The target is a Bet v I/major latex protein domain-containing protein from fabid plants, and the sequence used may be a single domain of it.

Target sequence: MALAGKLEINFELKCSADKFFEILSCQAHQIPNASSGEIHAIEVHEGDWVATGSVKLWTYTIDGKPEVFKEKVEVDEVNKSVSLIAVGGHVLEQYKSYKITLKTVSMAEGGVVKILLDYEKLKPDDPPPNKYLDFVINVVKDIDEHLVKA

The site runs along a β-strand near the target's N-terminus and extends to a neighbouring loop and helix. The binder is a 92-residue miniprotein.

Starting sequence: MSESEEEEEREERAREIQRRLTRFARRFLREHGGDGDEDDLDEYGFTISVRPDDDGVLMVTITLSPADLSARDRDLYVRLFKAAARLAQALL

Modelled complex:
């Protein structure tokens, strides 16, 4: 299938990598305030804000259109990694599977977040998920800036 | 096709993708950038690597670390980062 390929983006954080990981792993309720231009709401549908395997619904506007994204979270505290596995929402209308993995690496000053995108197209001629990639980068930038201001 | 020939094709594709992304980034910086040497991406804190992972799947790694450019052009670097990543997705 023409789906073989991976994109890893290493984005340098100005904020503390540990605080960034904390937002993603157990304080995602802060994200709509941190990235209010992108994310309108996040709601826990199964589990809670902390437990791996919890399911959350994200509500956002992308390209002027409201969308939802339902994800199951996997948290790896040892490797400082959070994976958001699509289980519902608009992204699954165009992709058979979609998963975002964010891994933080602490450095002497700040850190790095590694963003790994994994997807499988429904059809070979379907476009790559450029708008969702841009969106994820925007949210990461917004969280970083939010944490620096705090 | 033999396994050796498949590996050679995959590595040739990886090098081509890396060349195209590098050329794109240089052109982008020349057209929108600034005072630096656009042919030296390291000066802008931007690196690109394309290689197979353990399963032979091509992995593009794009790193943006603009610390010493004083964030004067962070908006420029974020735009380059997005554009390069979109091109990478199109090439994969």
């Amino acid at each position: 299938m023409a789906l073989a390929g991976k994109l890893e983006i290493n984005f340098e954080l100005k904020c503390s990598a540990d605080k960034f990981f904390e937002i993603l792993s157990c304080q995602a309720h802060q994200i709509p305030n941190a990235s209010s231009g992108e994310i309108h709401a996040i709601e826990v549908h199964e589990g809670d804000w902390v437990a791996t395997g919890s399911v959350k619904l994200w509500t956002y506007t992308i390209d002027g259109k409201p969308e939802v994204f339902k994800e199951k979270v996997e948290v790896d505290e040892v490797n400082k990694s959070v994976s958001l596995i699509a289980v519902g929402g608009h992204v699954l209308e165009q992709y058979k599977s979609y998963k975002i993995t964010l891994k933080t690496v602490s450095m002497a000053e700040g850190g790095v977040v590694k963003i790994l995108l994994d997807y499988e197209k429904l059809k070979p001629d379907d476009p790559p998920p450029n708008k969702y990639l841009d969106f994820v980068i925007n949210v990461v930038k917004d969280i970083d800036e939010h944490l620096v201001k705090a | 096709m033999s396994e050796s020939e498949e590996e050679e094709e995959r590595e040739e594709r990886a090098r081509e993708i890396q060349r195209r992304l590098t050329r794109f980034a240089r052109r982008f910086l020349r057209e929108h950038g600034g005072d630096g040497d656009e042919d030296d991406l390291d000066e802008y804190g931007f690196t690109i690597s394309v290689r197979p992972d353990d399963d032979g799947v091509l992995m593009v790694t794009i790193t943006l670390s603009p610390a010493d450019l004083s964030a004067r052009d962070r908006d420029l670097y974020v735009r380059l980062f997005k554009a390069a990543a979109r091109l990478a997705q199109a090439l994969l």

The binder's second strand pairs through backbone hydrogen bonds with target Lys6, Glu8, Asn10 and Glu12, while its second helix lies against target residues including Leu7, Ile9 and Asp134. All structures and changes in binding are computed from predicted interfaces, not measured. Each design is made from, and compared with, the best one so far, called the template.

The first design changes valine 60 to arginine and isoleucine 62 to arginine. Both original residues rest against target Leu7 and take part in the strand pairing. The design ranks far lower, and no reliable binding pose is predicted. Long, charged side chains probably cannot be buried against a leucine without disturbing the paired backbones.

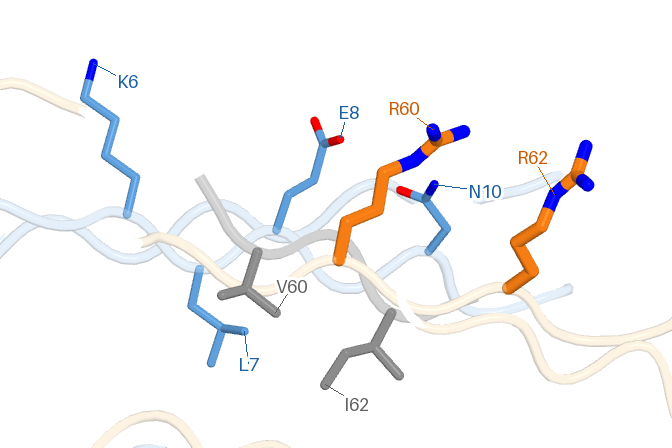
Valine 60 and isoleucine 62 to arginine, overlaid on the template's pose near target Lys6, Leu7, Glu8 and Asn10, with old side chains gray, new ones orange and target residues blue. These views use one predicted model apiece and draw its polar contacts as dashes; some don't hold up in repeat predictions, and the text doesn't count them.

Methionine 59 to alanine is combined with arginine 86 to proline. Binder Met59 lies against target Lys6, while Arg86 touches target Asn130 and forms a salt bridge with Asp134. This pair ranks far below the template, with no dependable placement on the target. Proline likely distorts the helix as well as removing the charge, and alanine offers little packing surface, so either edit could be responsible.

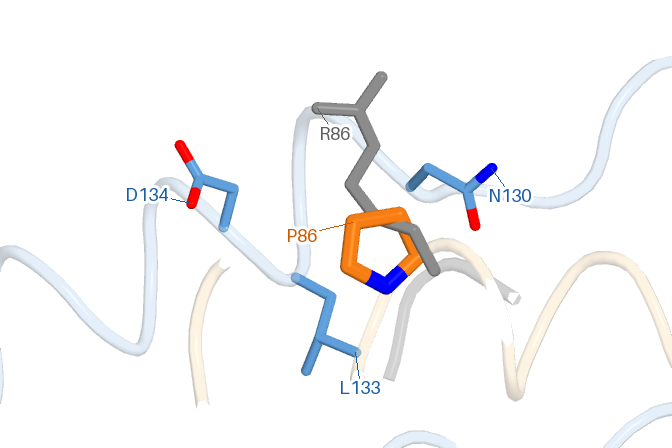
Arginine 86 to proline, with target Asn130, Leu133 and Asp134.

The next edits are arginine 86 to isoleucine and alanine 88 to valine. Arg86 is the partner of target Asp134, and Ala88 only grazes target Leu7. The result ranks far lower, and its pose is uncertain. Loss of the salt bridge would fit both replacements of Arg86, although the bulkier, β-branched valine may also sit poorly in the helix.

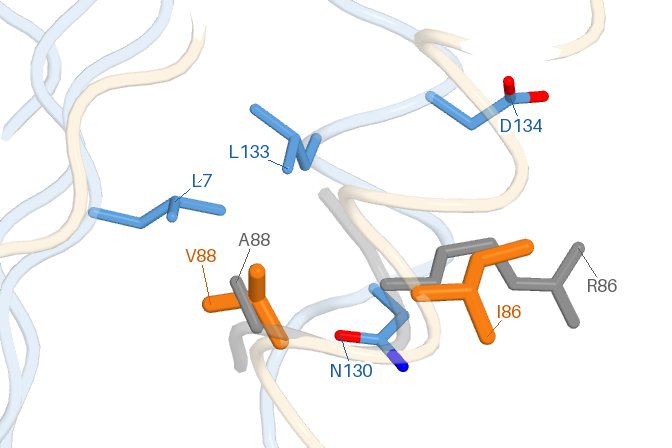
Arginine 86 to isoleucine and alanine 88 to valine, with target Leu7, Asn130, Leu133 and Asp134.

Valine 60 to tryptophan and isoleucine 62 to histidine return to the strand residues covering target Leu7. The design ranks far lower and cannot be placed with confidence. Since rings fare poorly here, as arginines do, the space appears to suit compact aliphatic side chains, though neither position is tested alone.

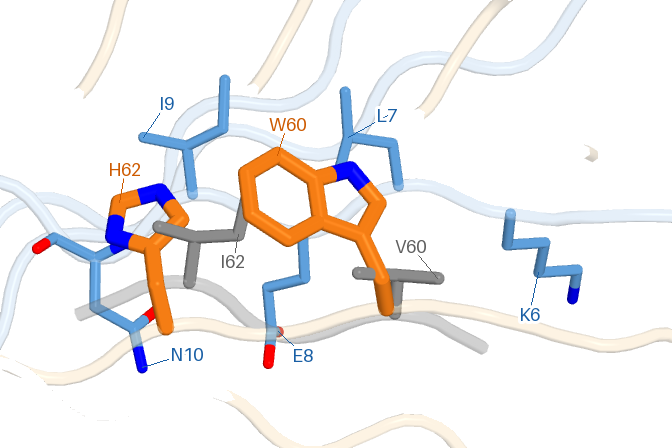
Valine 60 to tryptophan and isoleucine 62 to histidine, overlaid on the template's pose along target Lys6 to Asn10.

Serine 65 to lysine comes with alanine 90 to isoleucine. Binder Ser65, in a loop, hydrogen-bonds to target Glu12, and Ala90, in the helix, brushes target Pro128. The edits rank lower, leaving the starting design as the template. A lysine might be expected to suit the nearby glutamate, but without a trustworthy pose the contacts offer no explanation.

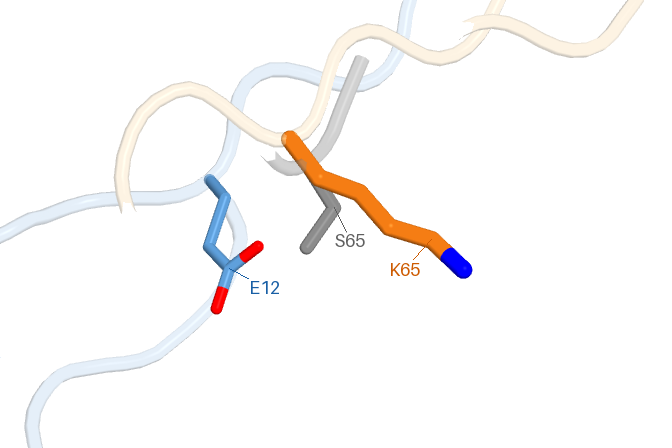
Serine 65 to lysine, with target Glu12.

Another design changes threonine 63 to serine and glutamine 89 to leucine. Thr63 touches and hydrogen-bonds to target Asn10, while Gln89 reaches from the helix to target Leu7 and Pro128. This design ranks higher and becomes the template. Ser63 keeps the hydrogen bond, and Leu89 adds target Tyr119, Pro129 and Leu133 to the glutamine's contacts. Binder Leu92 also gains a backbone hydrogen bond with target Ala2. Leucine plausibly suits this largely nonpolar patch better than a polar amide does, but its effect is not separated from the serine's.

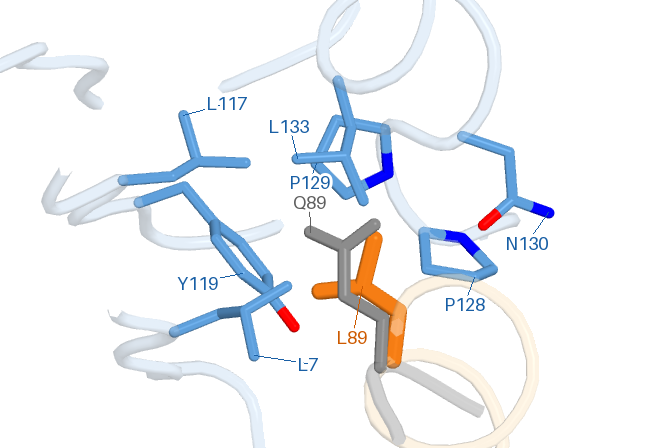
Glutamine 89 to leucine, among target residues including Leu7, Tyr119, Pro128, Pro129 and Leu133.

Valine 57 to isoleucine is then paired with serine 65 to aspartate. Val57 sits against target Ala4 and Gly5, and Ser65 now only skims target Glu12. The pair ranks higher, and both edits are carried forward. Ile57 also reaches target Lys6, whereas Asp65 makes no lasting contact. Binder Leu58 and Leu64 gain backbone hydrogen bonds to target Lys6 and Asn10, respectively, while binder Ser63 loses its hydrogen bond and Val78 its packing. The larger side chain may help seat this end of the strand, although the aspartate could also contribute.

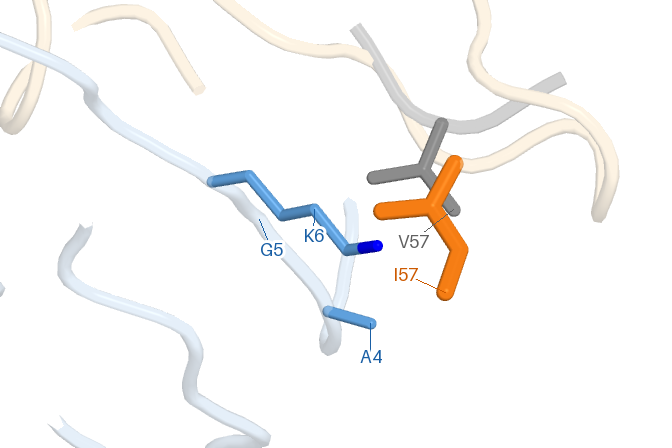
Valine 57 to isoleucine, with target Ala4, Gly5 and Lys6.

In the helix, arginine 74 to valine accompanies phenylalanine 81 to tyrosine. In this template Arg74 forms a salt bridge with target Glu12, and Phe81 leans on target Ile9. The design ranks far lower. Val74 makes only glancing contact with target Lys14. Tyr81 touches target Ile9 and Phe11 and hydrogen-bonds to the backbone of Asn10, while binder Leu64 loses its bond to that residue. The missing salt bridge is a likely cost, and the new hydroxyl may compete with the strand pairing.

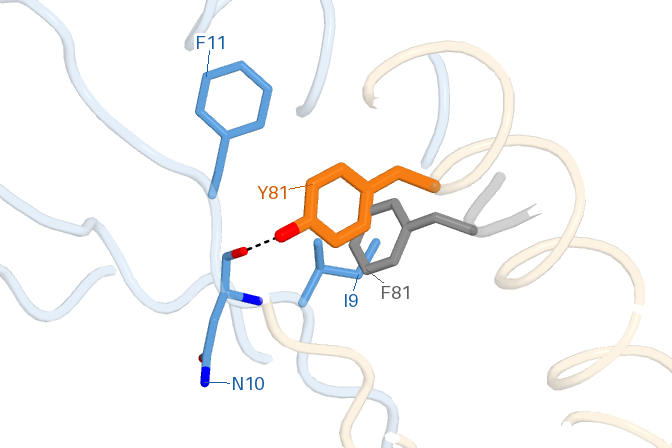
Phenylalanine 81 to tyrosine, with target Ile9, Asn10 and Phe11.

Phenylalanine 81 to tyrosine, at the contact with target Ile9, is also tested with aspartate 53 to glutamine. Asp53, on the binder's first strand, forms a salt bridge with target Lys6. This combination ranks lower. Gln53 hardly reaches the lysine, though binder Asp55 takes up a salt bridge with it. Tyr81 again bonds to the backbone of target Asn10 as Leu64 lets go. The repeated exchange suggests that the hydroxyl displaces an existing bond, but neither design isolates it.

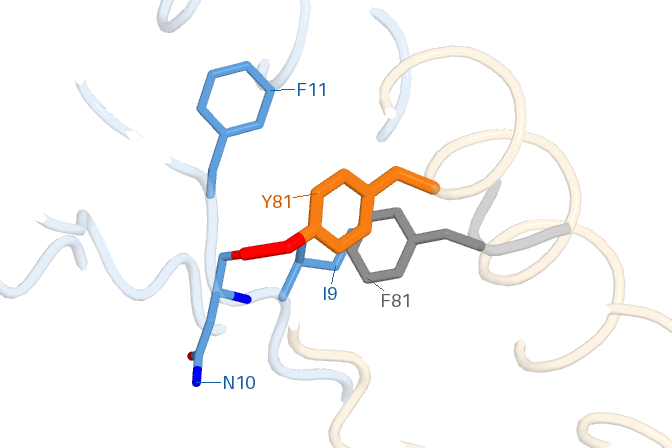
Phenylalanine 81 to tyrosine in this design, beside target Ile9, Asn10 and Phe11.

Isoleucine 57 to lysine and leucine 58 to valine alter adjacent strand positions. Ile57 covers target Ala4, Gly5 and Lys6, and Leu58 pairs with the backbone of Lys6. The design ranks higher and is the new template. Lys57 keeps the packing and adds a salt bridge to target Asp118, while Val58 preserves the backbone bond. Binder Asp55 gains a salt bridge with target Lys6, and binder Arg86 a backbone hydrogen bond to target Asn130. Lysine seems well suited because its hydrocarbon stem can pack while its charged tip meets the aspartate. It may also offset repulsion from binder Asp55, now close to target Asp118.

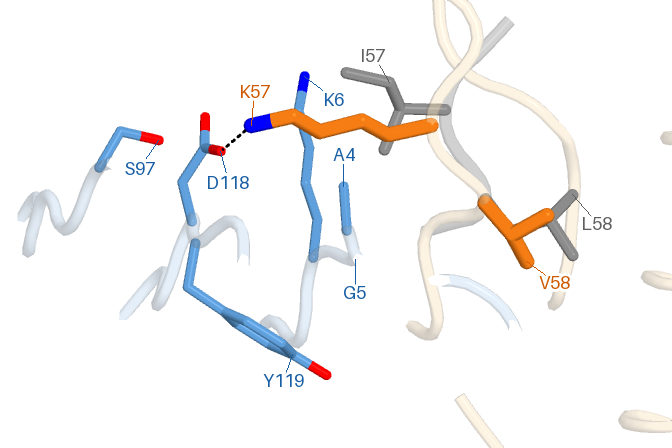
Isoleucine 57 to lysine and leucine 58 to valine, with target residues including Ala4, Gly5, Lys6 and Asp118.

Methionine 59 to valine is next combined with arginine 74 to valine. Met59 spans target Lys6 and Glu8, and Arg74 pairs with target Glu12. Together the edits rank far lower. Val59 only grazes Glu8, and Val74 has no stable contact. Binder Phe81 and Lys82 gain packing on target Ile137, apparently too little to make up for the lost strand packing and salt bridge.

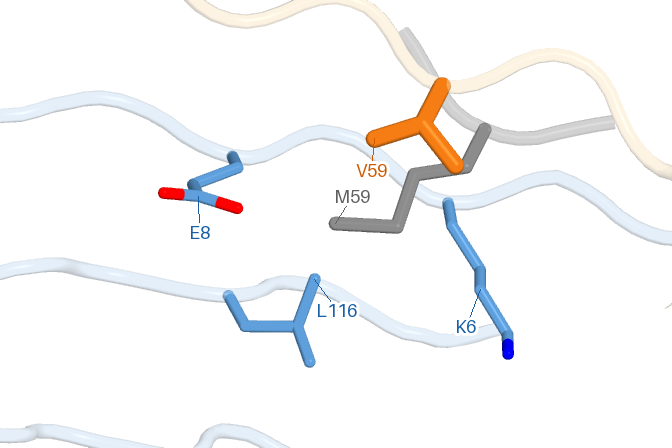
Methionine 59 to valine, with target Lys6, Glu8 and Leu116.

Threonine 47 to alanine comes with lysine 57 to isoleucine. Thr47 has no consistent contact with the target, whereas Lys57 lies along the target strand and pairs with Asp118. The design ranks far lower. Ile57 retains the packing but lacks the salt bridge, and binder Asp55 loses its own with target Lys6. This supports a role for positive charge at position 57, although Ala47, also out of contact, could affect the binder's fold.

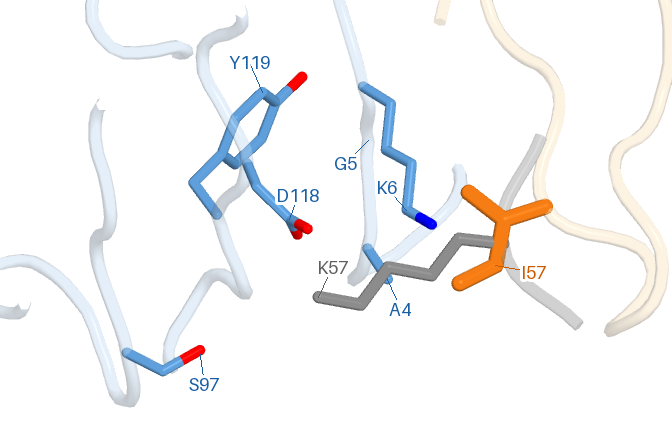
Lysine 57 to isoleucine, with target residues including Ala4, Gly5, Lys6 and Asp118.

Lysine 57 to methionine is paired with leucine 92 to methionine. Lys57 bridges to target Asp118, and the terminal Leu92 lightly touches target Ala2, Gly5, Lys6 and Tyr119. The result ranks far below the template. Met57 contacts only Ala4, Met92 settles against Lys6, and binder Val58 loses its backbone bond. Methionine approaches lysine in length but is uncharged, so reach alone seems insufficient at position 57, though the edit at 92 may share the cost.

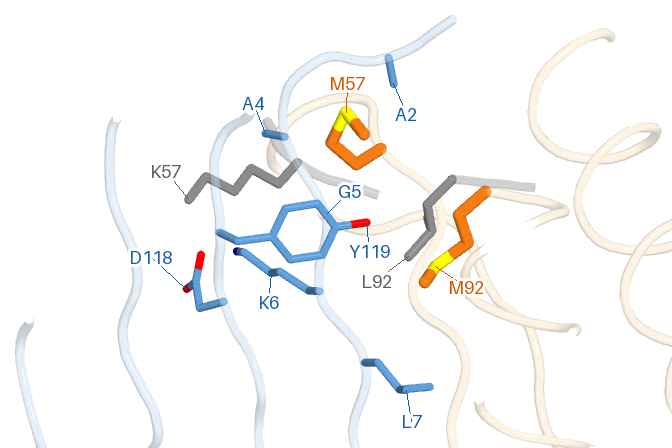
Lysine 57 and leucine 92 to methionine, with target residues including Ala2, Ala4, Lys6, Asp118 and Tyr119.

Serine 2 to threonine is tested with methionine 59 to valine. Binder Ser2 makes no persistent target contact, while Met59 lies across target Lys6 and Glu8. This design ranks far lower. Thr2 stays out of contact, and Val59 scarcely reaches either target residue. Because the edit at position 2 is conservative and outside the interface, the shortened side chain at 59 is the likelier cause.

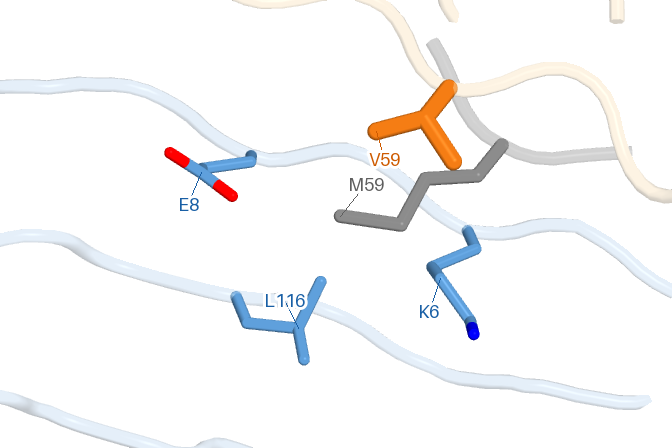
Methionine 59 to valine in this design, near target Lys6, Glu8 and Leu116.

Valine 58 to leucine restores a starting residue alongside methionine 59 to valine. Val58 bonds to the backbone of target Lys6, and Met59 covers Lys6 and Glu8. The pair ranks far lower. Leu58 keeps only slight contact with Lys6, and Val59 touches Lys6 but not Glu8. Binder residues 61 to 63 gain hydrogen bonds, while Asp55 loses its salt bridge and Leu64 its backbone bond. Every design with Val59 ranks far lower, which suggests that the long, flexible methionine covers these target side chains in a way valine cannot.

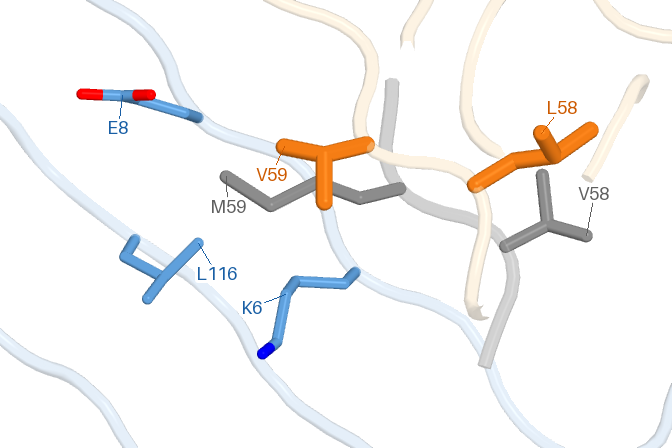
Valine 58 to leucine and methionine 59 to valine, with target Lys6, Glu8 and Leu116.

The best design overall is the template carrying Lys57, Val58, Ser63, Asp65 and Leu89. It ranks far higher than the start in predicted binding, and its interface is modelled with confidence.

Final sequence: MSESEEEEEREERAREIQRRLTRFARRFLREHGGDGDEDDLDEYGFTISVRPDDDGKVMVTISLDPADLSARDRDLYVRLFKAAARLALALL

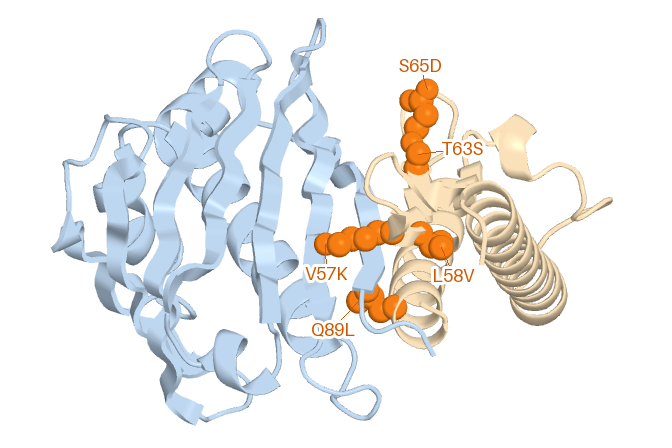
The final complex, with the target pale blue, the binder pale orange and side chains that differ from the start as orange spheres.

Against this target, the predictions favor a binder strand that pairs with the backbone from target Lys6 to Asn10. Along it they favor compact aliphatic residues at binder positions 60 and 62 over target Leu7, methionine at 59 across Lys6 and Glu8, and lysine at 57 to reach Asp118. On the binder helix, the preferred design has leucine at 89 in the nonpolar patch around target Tyr119 and Leu133, and phenylalanine at 81 against Ile9. Salt bridges surround these contacts, joining binder Asp53 and Asp55 to target Lys6, binder Arg74 to target Glu12, and binder Arg86 to target Asp134. Since the edits come in pairs, each single preference is an inference. Within that limit, the predictions disfavor charged or bulky residues at 60 and 62, short side chains at 59, uncharged ones at 53, 57, 74 and 86, proline within the helix, and tyrosine at 81.